# Substitutions in a nanobody designed against a bacterial nuclear transport factor 2 family protein

The target is a bacterial nuclear transport factor 2 family protein.

Target sequence: MKAEELAKAWIEGWNAGRPDEIPLAENFVHKSPFGEVRGRSKYLEWVKPLAAENVTDLRVQRLMGSDQEAVIHFIMMTPNGPVDCCDWVVCNDGQISAIHSFYDASGLDTSG

Starting nanobody, numbered sequentially along the chain: EVQLVESGGGLVQAGGSLRLSCVASGITLSLYGTAWYRQPPGNERDWVATIPGNIPFYADSVKGRFTVSRDNAKNTLYLQMNSLEPEDTATYYCWDVEDDIWGQGTLVTVSS

Structure prediction before any mutation:
């Protein structure tokens, strides 16, 4: 799969509630504005309950990419409102090896 | 020296409330994500609540009854549990996903 197809599979897996079906590399890294998680199994344990019942409505706006990298812009519908997100997708050997997620948290309560 | 310590468990009658605390030492609790899980007697661990950044997500079985929160100044994750039912009886664990550290647990027993 090329990176654009993997980026679509990334969003579709979340929307279907089946993140374990996304072709993630064993050494997968997910980075967000809040930090990062390393390892496919740990990431899936973390997101599985979210994808099942909570984060199930990601609306793709724009997608661009090359053979090994893609950027996908989508709106994530959350209980606190829509969040405009951009994921940078890095791929190796038909698998996603990294996601770097960028989003604007200015509409969220950031109190500690 | 690095540890998560849960507290606040105990015996409570159905309909009652408890507030659990998870205090981190040796590390700063991850803003990427922290979570509460529970293990009922003789069963596997079940997801309860997750709070990436400051956005809480809940299992359907506890929505409206439990509230997860964090106090970054105290390096502490909280779980406010209201309207407790006998089915909530479990050992409750906190998890810092980025550092992959679990607490030792605090037992909650809800009697009818």
């Amino acid at each position: 799969m090329k990176a654009e197809e993997l980026a679509k599979a990334w969003i579709e897996g979340w929307n279907a509630g089946r993140p374990d079906e996304i072709p993630l590399a064993e050494n997968f890294v997910h980075k967000s504005p809040f930090g990062e998680v390393r390892g496919r199994s740990k990431y899936l344990e973390w997101v599985k309950p979210l994808a099942a019942e909570n984060v199930t409505d990601l609306r793709v706006q724009r997608l661009m990419g090359s053979d090994q990298e893609a950027v996908i812009h989508f709106i994530m519908m959350t209980p606190n409102g829509p969040v405009d997100c951009c994921d940078w997708v890095v791929c190796n050997d038909g698998q996603i090896s990294a996601i770097h997620s960028f989003y604007d948290a200015s509409g969220l309560d950031t109190s500690g | 020296e690095v540890q998560l310590v849960e507290s606040g468990g105990g015996l409570v009658q159905a309909g009652g409330s408890l507030r659990l605390s998870c205090v981190a030492s040796g590390i700063t609790l991850s803003l990427y994500g922290t979570a509460w899980y529970r293990q009922p007697p003789g069963n596997e661990r079940d997801w309860v609540a997750t709070i990436p950044g400051n956005i809480p997500f809940y299992a359907d079985s506890v929505k409206g009854r439990f509230t997860v929160s964090r106090d970054n100044a105290k390096n502490t994750l909280y779980l406010q549990m209201n309207s407790l039912e006998p089915e909530d009886t479990a050992t409750y664990y906190c998890w810092d996903v980025e550092d992959d550290i679990w607490g030792q647990g605090t037992l909650v027993t809800v009697s009818s």

Nothing here is measured in the laboratory: all structures and outcomes are computational predictions.

## Round 1: p.Thr50Phe + p.Asp100Trp

With p.Thr50Phe + p.Asp100Trp introduced, predicted affinity falls sharply. In the starting nanobody, the first working design, CDR2 Thr50 rests against the target's helical Trp46 and Leu50, and CDR3 Asp100 against target Lys42. The variant cannot be placed reliably. Two large rings may crowd the helix, and the negative charge beside the lysine is gone.

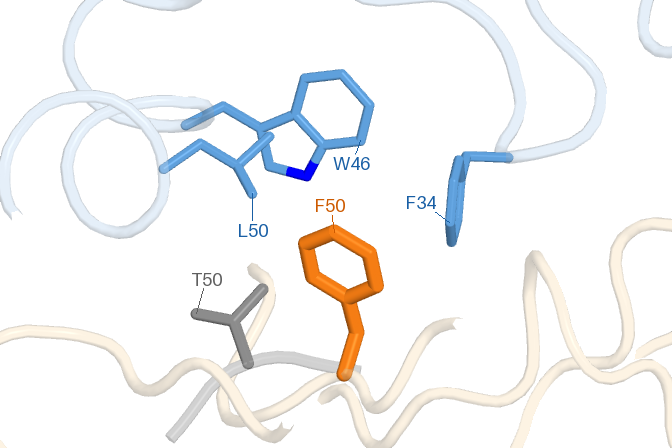
Close-up of p.Thr50Phe with target Phe34, Trp46 and Leu50, showing the old side chain in gray, the new in orange and target residues in blue. These views use one predicted model apiece and draw its polar contacts as dashes; the text goes by what most predictions agree on, which may be fewer bonds.

## Round 2: p.Gly53His + p.Phe57Met

The binder bearing p.Gly53His + p.Phe57Met is predicted to underperform the working design badly. In CDR2, Gly53 grazes target Phe34, while Phe57 lies against target Leu50, Asn54 and Val55. No dependable complex emerges. Flexible methionine may cover this largely nonpolar patch less well than a ring, but the histidine could also be responsible.

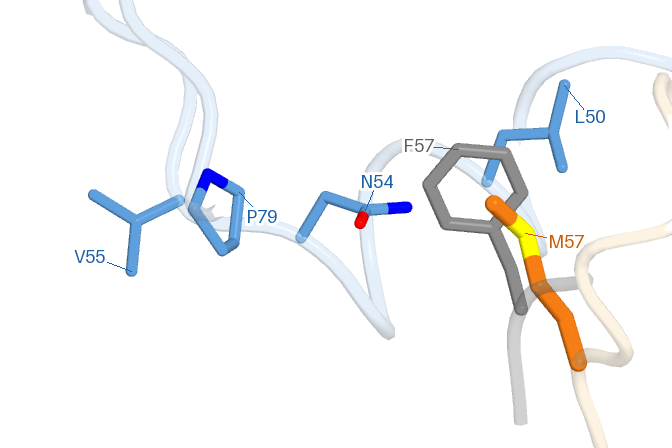
Close-up of p.Phe57Met with target Leu50, Asn54, Val55 and Pro79.

## Round 3: p.Pro52Leu + p.Phe57Trp

Under p.Pro52Leu + p.Phe57Trp, interaction with the target is expected to be strongly disfavoured. Binder Pro52, in CDR2, has only marginal contact with target Trp46. Tryptophan keeps binder position 57 aromatic but may be too large for the patch around target Leu50. The variant's position is uncertain, so its contacts offer no explanation.

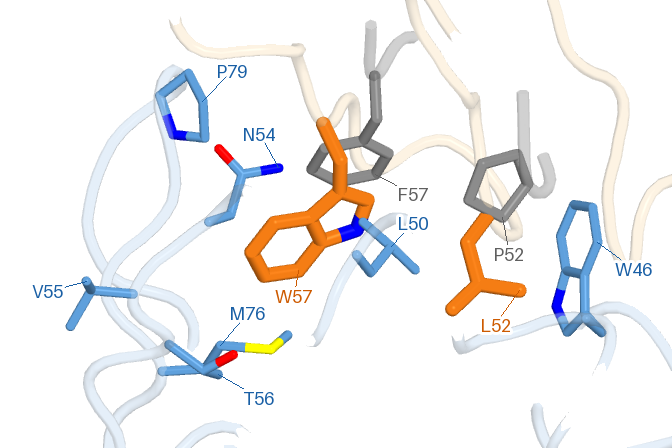
Close-up of p.Pro52Leu + p.Phe57Trp with target Trp46, Leu50, Asn54, Val55 and Pro79.

## Round 4: p.Ala35Tyr + p.Asn54Thr

The p.Ala35Tyr + p.Asn54Thr variant is predicted to bind far worse. CDR1 Ala35 sits at the edge of target Trp46, and CDR2 Asn54 brushes target Asp109 and Thr110. The model finds no convincing placement, perhaps because tyrosine needs much more room than alanine.

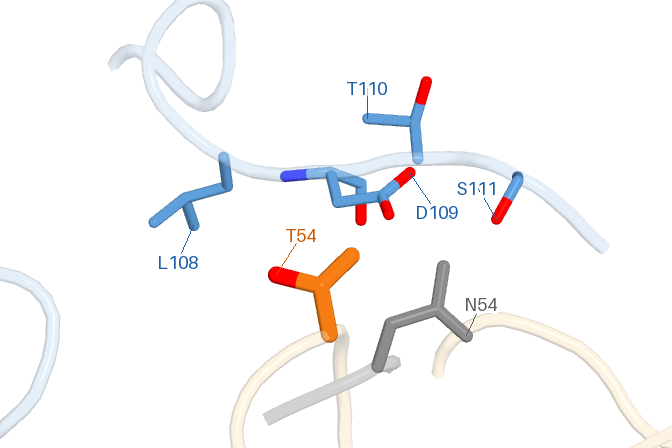
Close-up of p.Asn54Thr, laid onto the earlier design's pose, with target Leu108, Asp109, Thr110 and Ser111.

## Round 5: p.Tyr32Phe + p.Phe57Ile

The model indicates that p.Tyr32Phe + p.Phe57Ile greatly weakens the interface. CDR1 Tyr32 nestles among target His30, Ser32, Gly35, Glu36, Val37 and Trp46. It hydrogen bonds to target His30 and pairs backbone to backbone with target Phe34. Phenylalanine lacks the hydroxyl that presumably reaches the histidine, and isoleucine removes the ring beside target Leu50. Either loss could explain why no reliable complex forms.

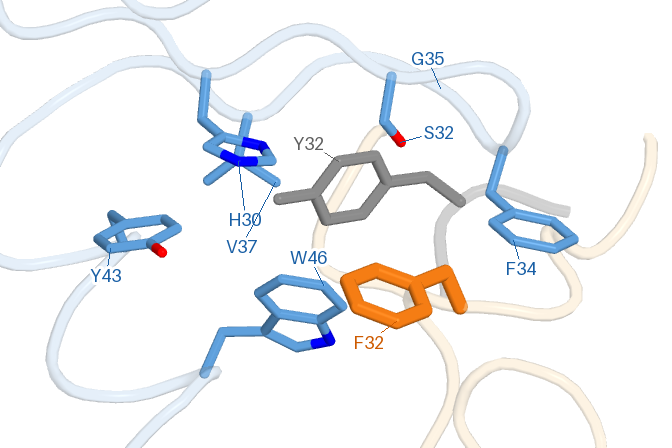
Close-up of p.Tyr32Phe with target His30, Ser32, Phe34, Val37 and Trp46.

## Round 6: p.Thr34Ile + p.Glu98Leu

With p.Thr34Ile + p.Glu98Leu, computed affinity drops steeply. CDR1 Thr34 only skims target Trp46, while CDR3 Glu98 lies against target Glu36 and hydrogen bonds through its backbone to target Lys42. The variant has no trustworthy placement. Leucine may suit these charged surroundings poorly.

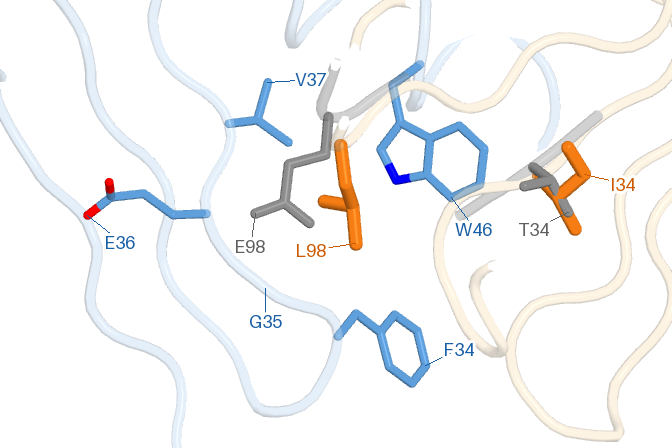
Close-up of p.Thr34Ile + p.Glu98Leu with target Phe34, Gly35, Glu36, Val37 and Trp46.

## Round 7: p.Thr50Ile + p.Trp95Phe

The binder carrying p.Thr50Ile + p.Trp95Phe falls far behind the working design in the prediction. Binder Thr50 and CDR3 Trp95 both meet target Trp46, with Trp95 also covering target Glu45. Enlarging one side chain and shrinking the other may spoil the fit around the helix, although the modelled complex is too uncertain to show this.

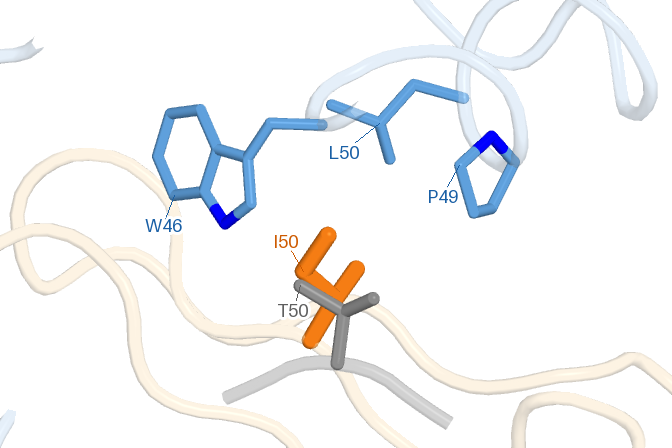
Close-up of p.Thr50Ile with target Trp46, Pro49 and Leu50.

## Round 8: p.Thr34Gly + p.Asn54Ser

Under p.Thr34Gly + p.Asn54Ser, binding is expected to be heavily disfavoured. Both original residues contact the target only lightly, so lost contacts hardly explain why the variant cannot be positioned reliably. Glycine might loosen CDR1 near binder Tyr32.

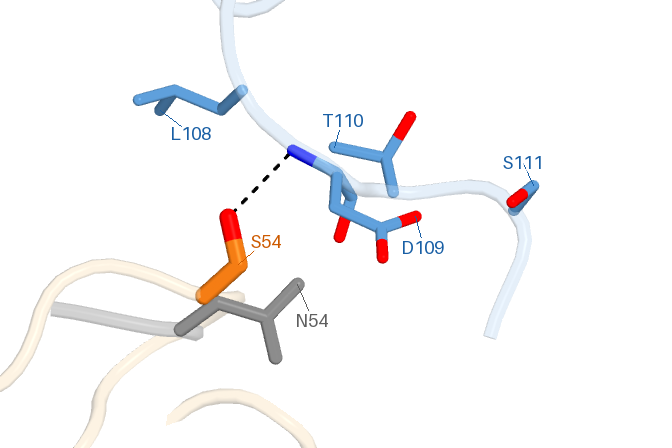
Close-up of p.Asn54Ser with target Leu108, Asp109, Thr110 and Ser111.

## Round 9: p.Gly53Asn + p.Phe57Tyr

The p.Gly53Asn + p.Phe57Tyr variant binds worse in the model. Binder Asn53 makes fuller contact with target Phe34 than glycine does, while binder Tyr57 keeps target Leu50 and Asn54 but loses Val55. Binder Glu98 gains a hydrogen bond to the backbone of target Glu36, and binder Tyr32 loses contact with target Ser32. The added hydroxyl at position 57 may be unwelcome near the nonpolar valine.

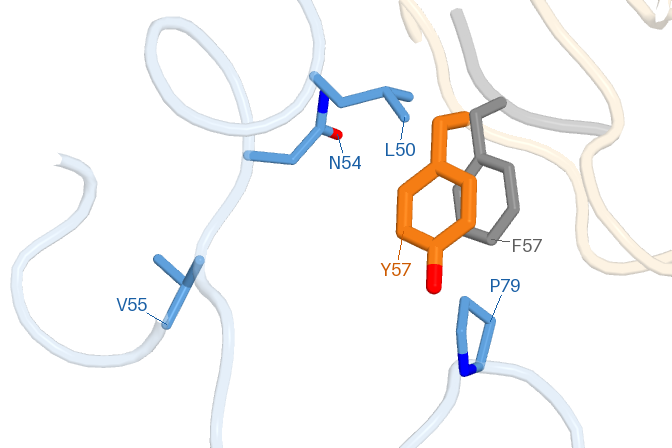
Close-up of p.Phe57Tyr with target Leu50, Asn54, Val55 and Pro79.

## Round 10: p.Tyr32Asp + p.Pro52Ala

According to the model, p.Tyr32Asp + p.Pro52Ala severely weakens the interface. Binder Asp32 loses the tyrosine's hydrogen bonds and packing, retaining only a glancing contact with target Phe34. Binder Ala52 merely skims target Phe34 and Trp46, and binder Leu31 parts from Phe34. A short, charged side chain probably cannot fill the tyrosine's site.

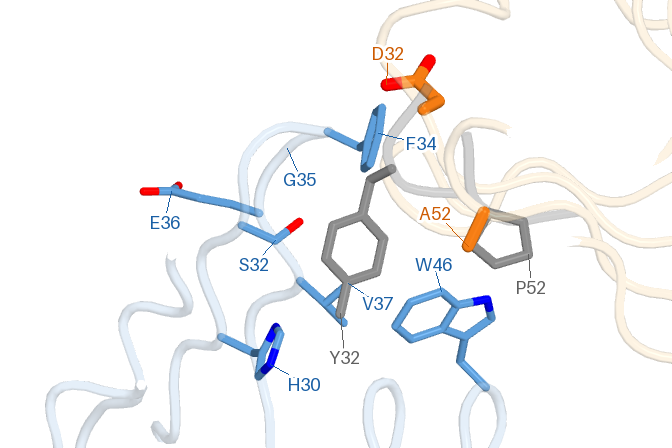
Close-up of p.Tyr32Asp + p.Pro52Ala with target His30, Phe34, Val37 and Trp46.

## Round 11: p.Phe57Asn + p.Glu98Asn

With p.Phe57Asn + p.Glu98Asn in place, predicted affinity falls markedly, and no credible complex is found. Asparagine offers little nonpolar surface to target Leu50 and Val55, and at binder position 98 it removes a negative charge near target Lys42. Either change could contribute.

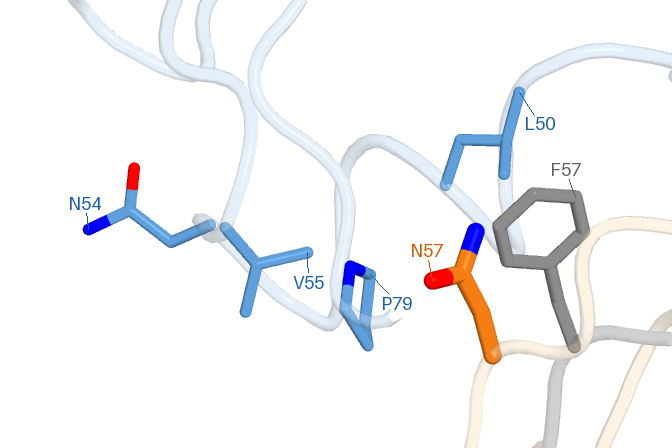
Close-up of p.Phe57Asn with target Leu50, Asn54, Val55 and Pro79.

## Round 12: p.Pro52Tyr + p.Gly53Ser

The binder bearing p.Pro52Tyr + p.Gly53Ser is predicted to outperform the working design. Binder Tyr52 settles against target Trp46 and Leu50, where proline hardly reaches the target. Binder Ser53 contacts target Phe34 and hydrogen bonds to target Tyr103. Binder Ala35, Trp47 and Glu98 gain contact with target Trp46, Leu50 and Gly35, respectively, although Glu98 loses its backbone bond to target Lys42.

The ring plausibly fills space beside the helix while the small hydroxyl side chain finds a polar partner, but their contributions cannot be separated. Both substitutions enter the working design.

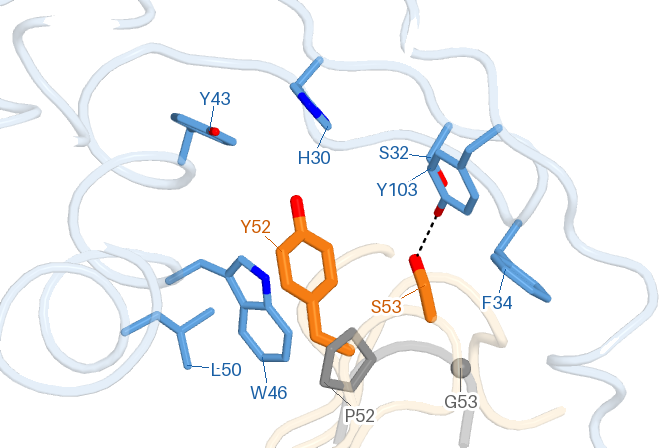
Close-up of p.Pro52Tyr + p.Gly53Ser with target Phe34, Trp46, Leu50 and Tyr103.

## Round 13: p.Tyr32Phe + p.Ile55Phe

Under p.Tyr32Phe + p.Ile55Phe, the modelled interaction is strongly disfavoured. Binder position 32 again loses its hydroxyl, and a ring replaces CDR2 Ile55, which lies against target Leu108 in the starting complex. No reliable placement results. The parallel with round 5 suggests that the bond to target His30 matters, though neither round isolates it.

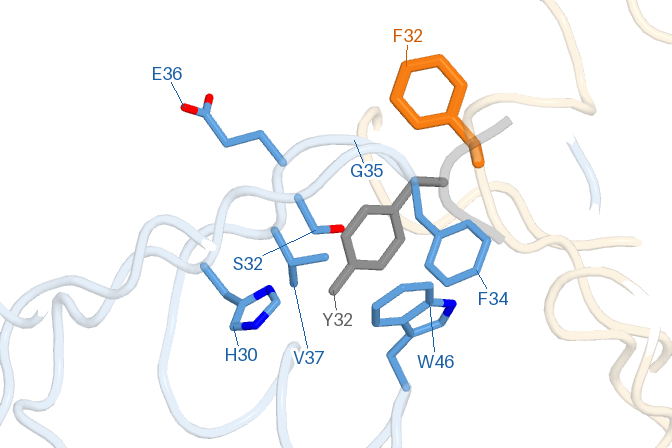
Close-up of p.Tyr32Phe with target His30, Ser32, Phe34, Val37 and Trp46.

## Round 14: p.Tyr52Glu + p.Asn54Phe

The p.Tyr52Glu + p.Asn54Phe variant is predicted to bind better. Binder Glu52 trades the tyrosine's packing for a hydrogen bond to target Trp46, presumably through the indole NH. Binder Asn54, by now against target Leu108 and Thr110, gives way to a ring spanning target Phe34, Leu108 and Asp109. Binder Ser53 adds packing against target Tyr103, and the backbone of binder Tyr58 bonds to target Asn54.

Position 52 thus appears able to engage the tryptophan by either packing or hydrogen bonding, while Phe54 may help by bridging two target loops. Both substitutions are carried forward alongside Ser53.

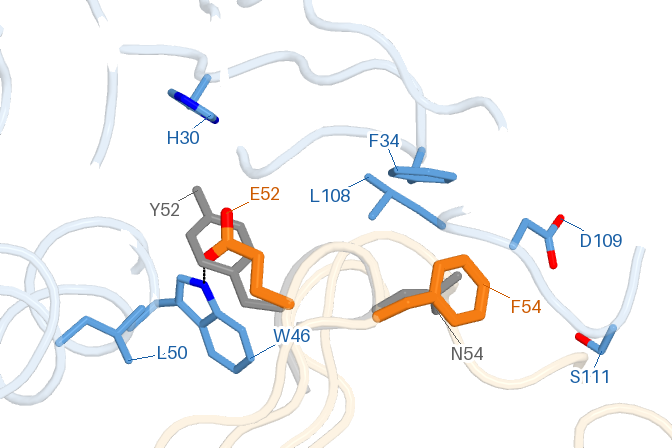
Close-up of p.Tyr52Glu + p.Asn54Phe with target Phe34, Trp46, Leu50, Leu108 and Asp109.

## Round 15: p.Gly33Arg + p.Phe54Ile

The model finds that p.Gly33Arg + p.Phe54Ile weakens the interface substantially. CDR1 Gly33 only grazes target Trp46, whereas arginine lies against target Val37 and Trp46 and bonds to both the side chain and backbone of target His30. Binder Tyr32 loses His30, apparently displaced. Binder Ile54 keeps target Leu108 and Asp109 but misses Phe34, which binder Leu31 also leaves. New contacts from binder Tyr32 to target Phe34, and from binder Trp47 and Lys63 to target Glu53, evidently do not compensate.

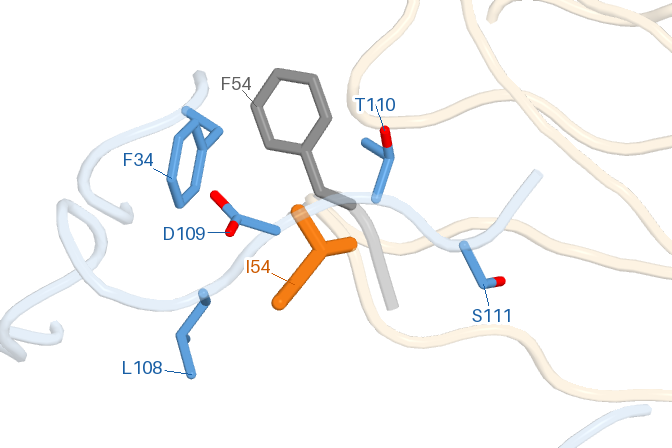
Close-up of p.Phe54Ile with target Phe34, Leu108 and Asp109.

## Round 16: p.Tyr32Thr + p.Phe54Asn

With p.Tyr32Thr + p.Phe54Asn introduced, expected affinity declines sharply. Binder Thr32 keeps only the backbone bond to target Phe34, and binder Asn54 just brushes target Asp109. Binder Glu52 loses its bond to target Trp46, and binder Ser53 and Glu98 lose packing against target Tyr103 and Gly35, respectively. The smaller side chains probably leave both aromatic sites underfilled.

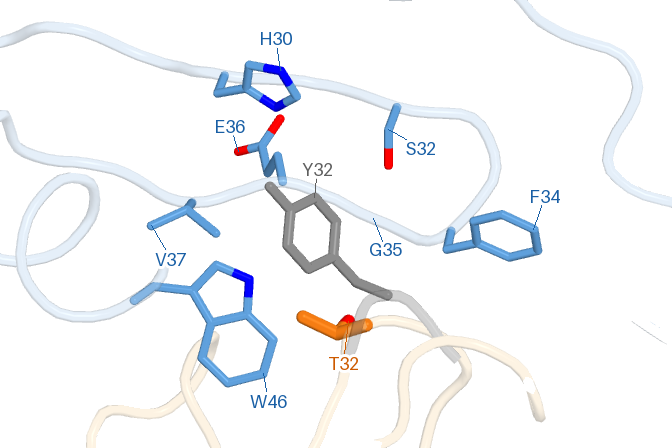
Close-up of p.Tyr32Thr with target His30, Ser32, Phe34, Val37 and Trp46.

## Round 17: p.Tyr32Arg + p.Pro56Thr

The binder with p.Tyr32Arg + p.Pro56Thr is predicted to perform far below the working design, and its placement is unresolved. Arginine may fit poorly where tyrosine meets target Val37 and Trp46. CDR2 Pro56 only skirts target Pro79 and Asn80, but replacing it could alter the loop's shape.

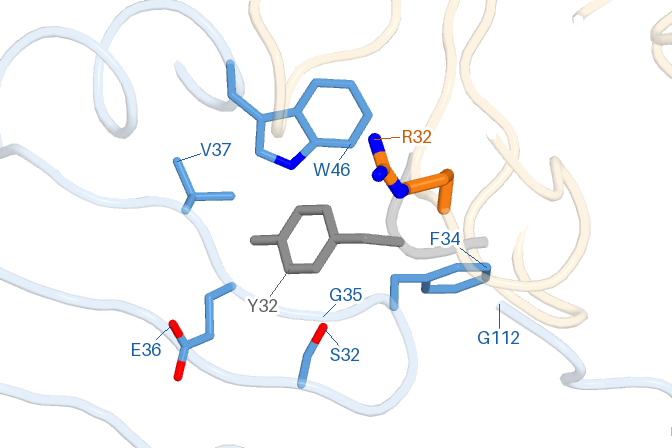
Close-up of p.Tyr32Arg with target Ser32, Phe34, Val37 and Trp46.

## Final design

The best design comes from round 14 and differs from the start by p.Pro52Glu + p.Gly53Ser + p.Asn54Phe, all in CDR2. It is predicted to bind far better than the starting nanobody, and its interface is modelled with confidence.

Final sequence: EVQLVESGGGLVQAGGSLRLSCVASGITLSLYGTAWYRQPPGNERDWVATIESFIPFYADSVKGRFTVSRDNAKNTLYLQMNSLEPEDTATYYCWDVEDDIWGQGTLVTVSS

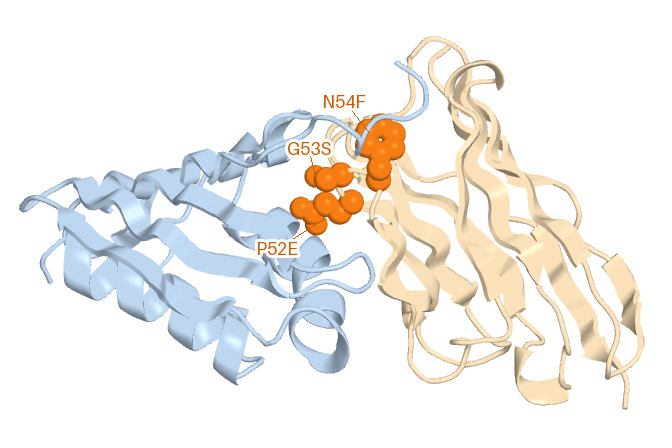
The whole final complex, with the target in pale blue, the binder in pale orange and side chains that differ from the start as orange spheres.

## What the target wants from a binder

The predictions favour a binder that surrounds target Trp46 and Leu50 and reaches across to His30 and Phe34. Binder Tyr32 appears central, combining a ring for packing with a hydrogen bond to target His30. Binder Phe57 supplies a nonpolar ring for target Leu50 and Val55, while compact Ala35 and Thr50, together with Trp47, Trp95 and Val97, enclose the helix. Binder Glu98 and Asp100 line the charged edge at target Glu36 and Lys42.

The predicted gains come from CDR2 positions that initially make little contact. They favour a residue at 52 that engages target Trp46, a small hydrogen bonding side chain at 53 for target Tyr103, and an aromatic ring at 54 between target Phe34 and Leu108.

The predictions argue against replacing binder Tyr32 or Phe57, even conservatively, adding bulk at 33, 35 or 50, or shrinking Phe54. Because every round pairs two substitutions, these preferences for individual positions remain inferences.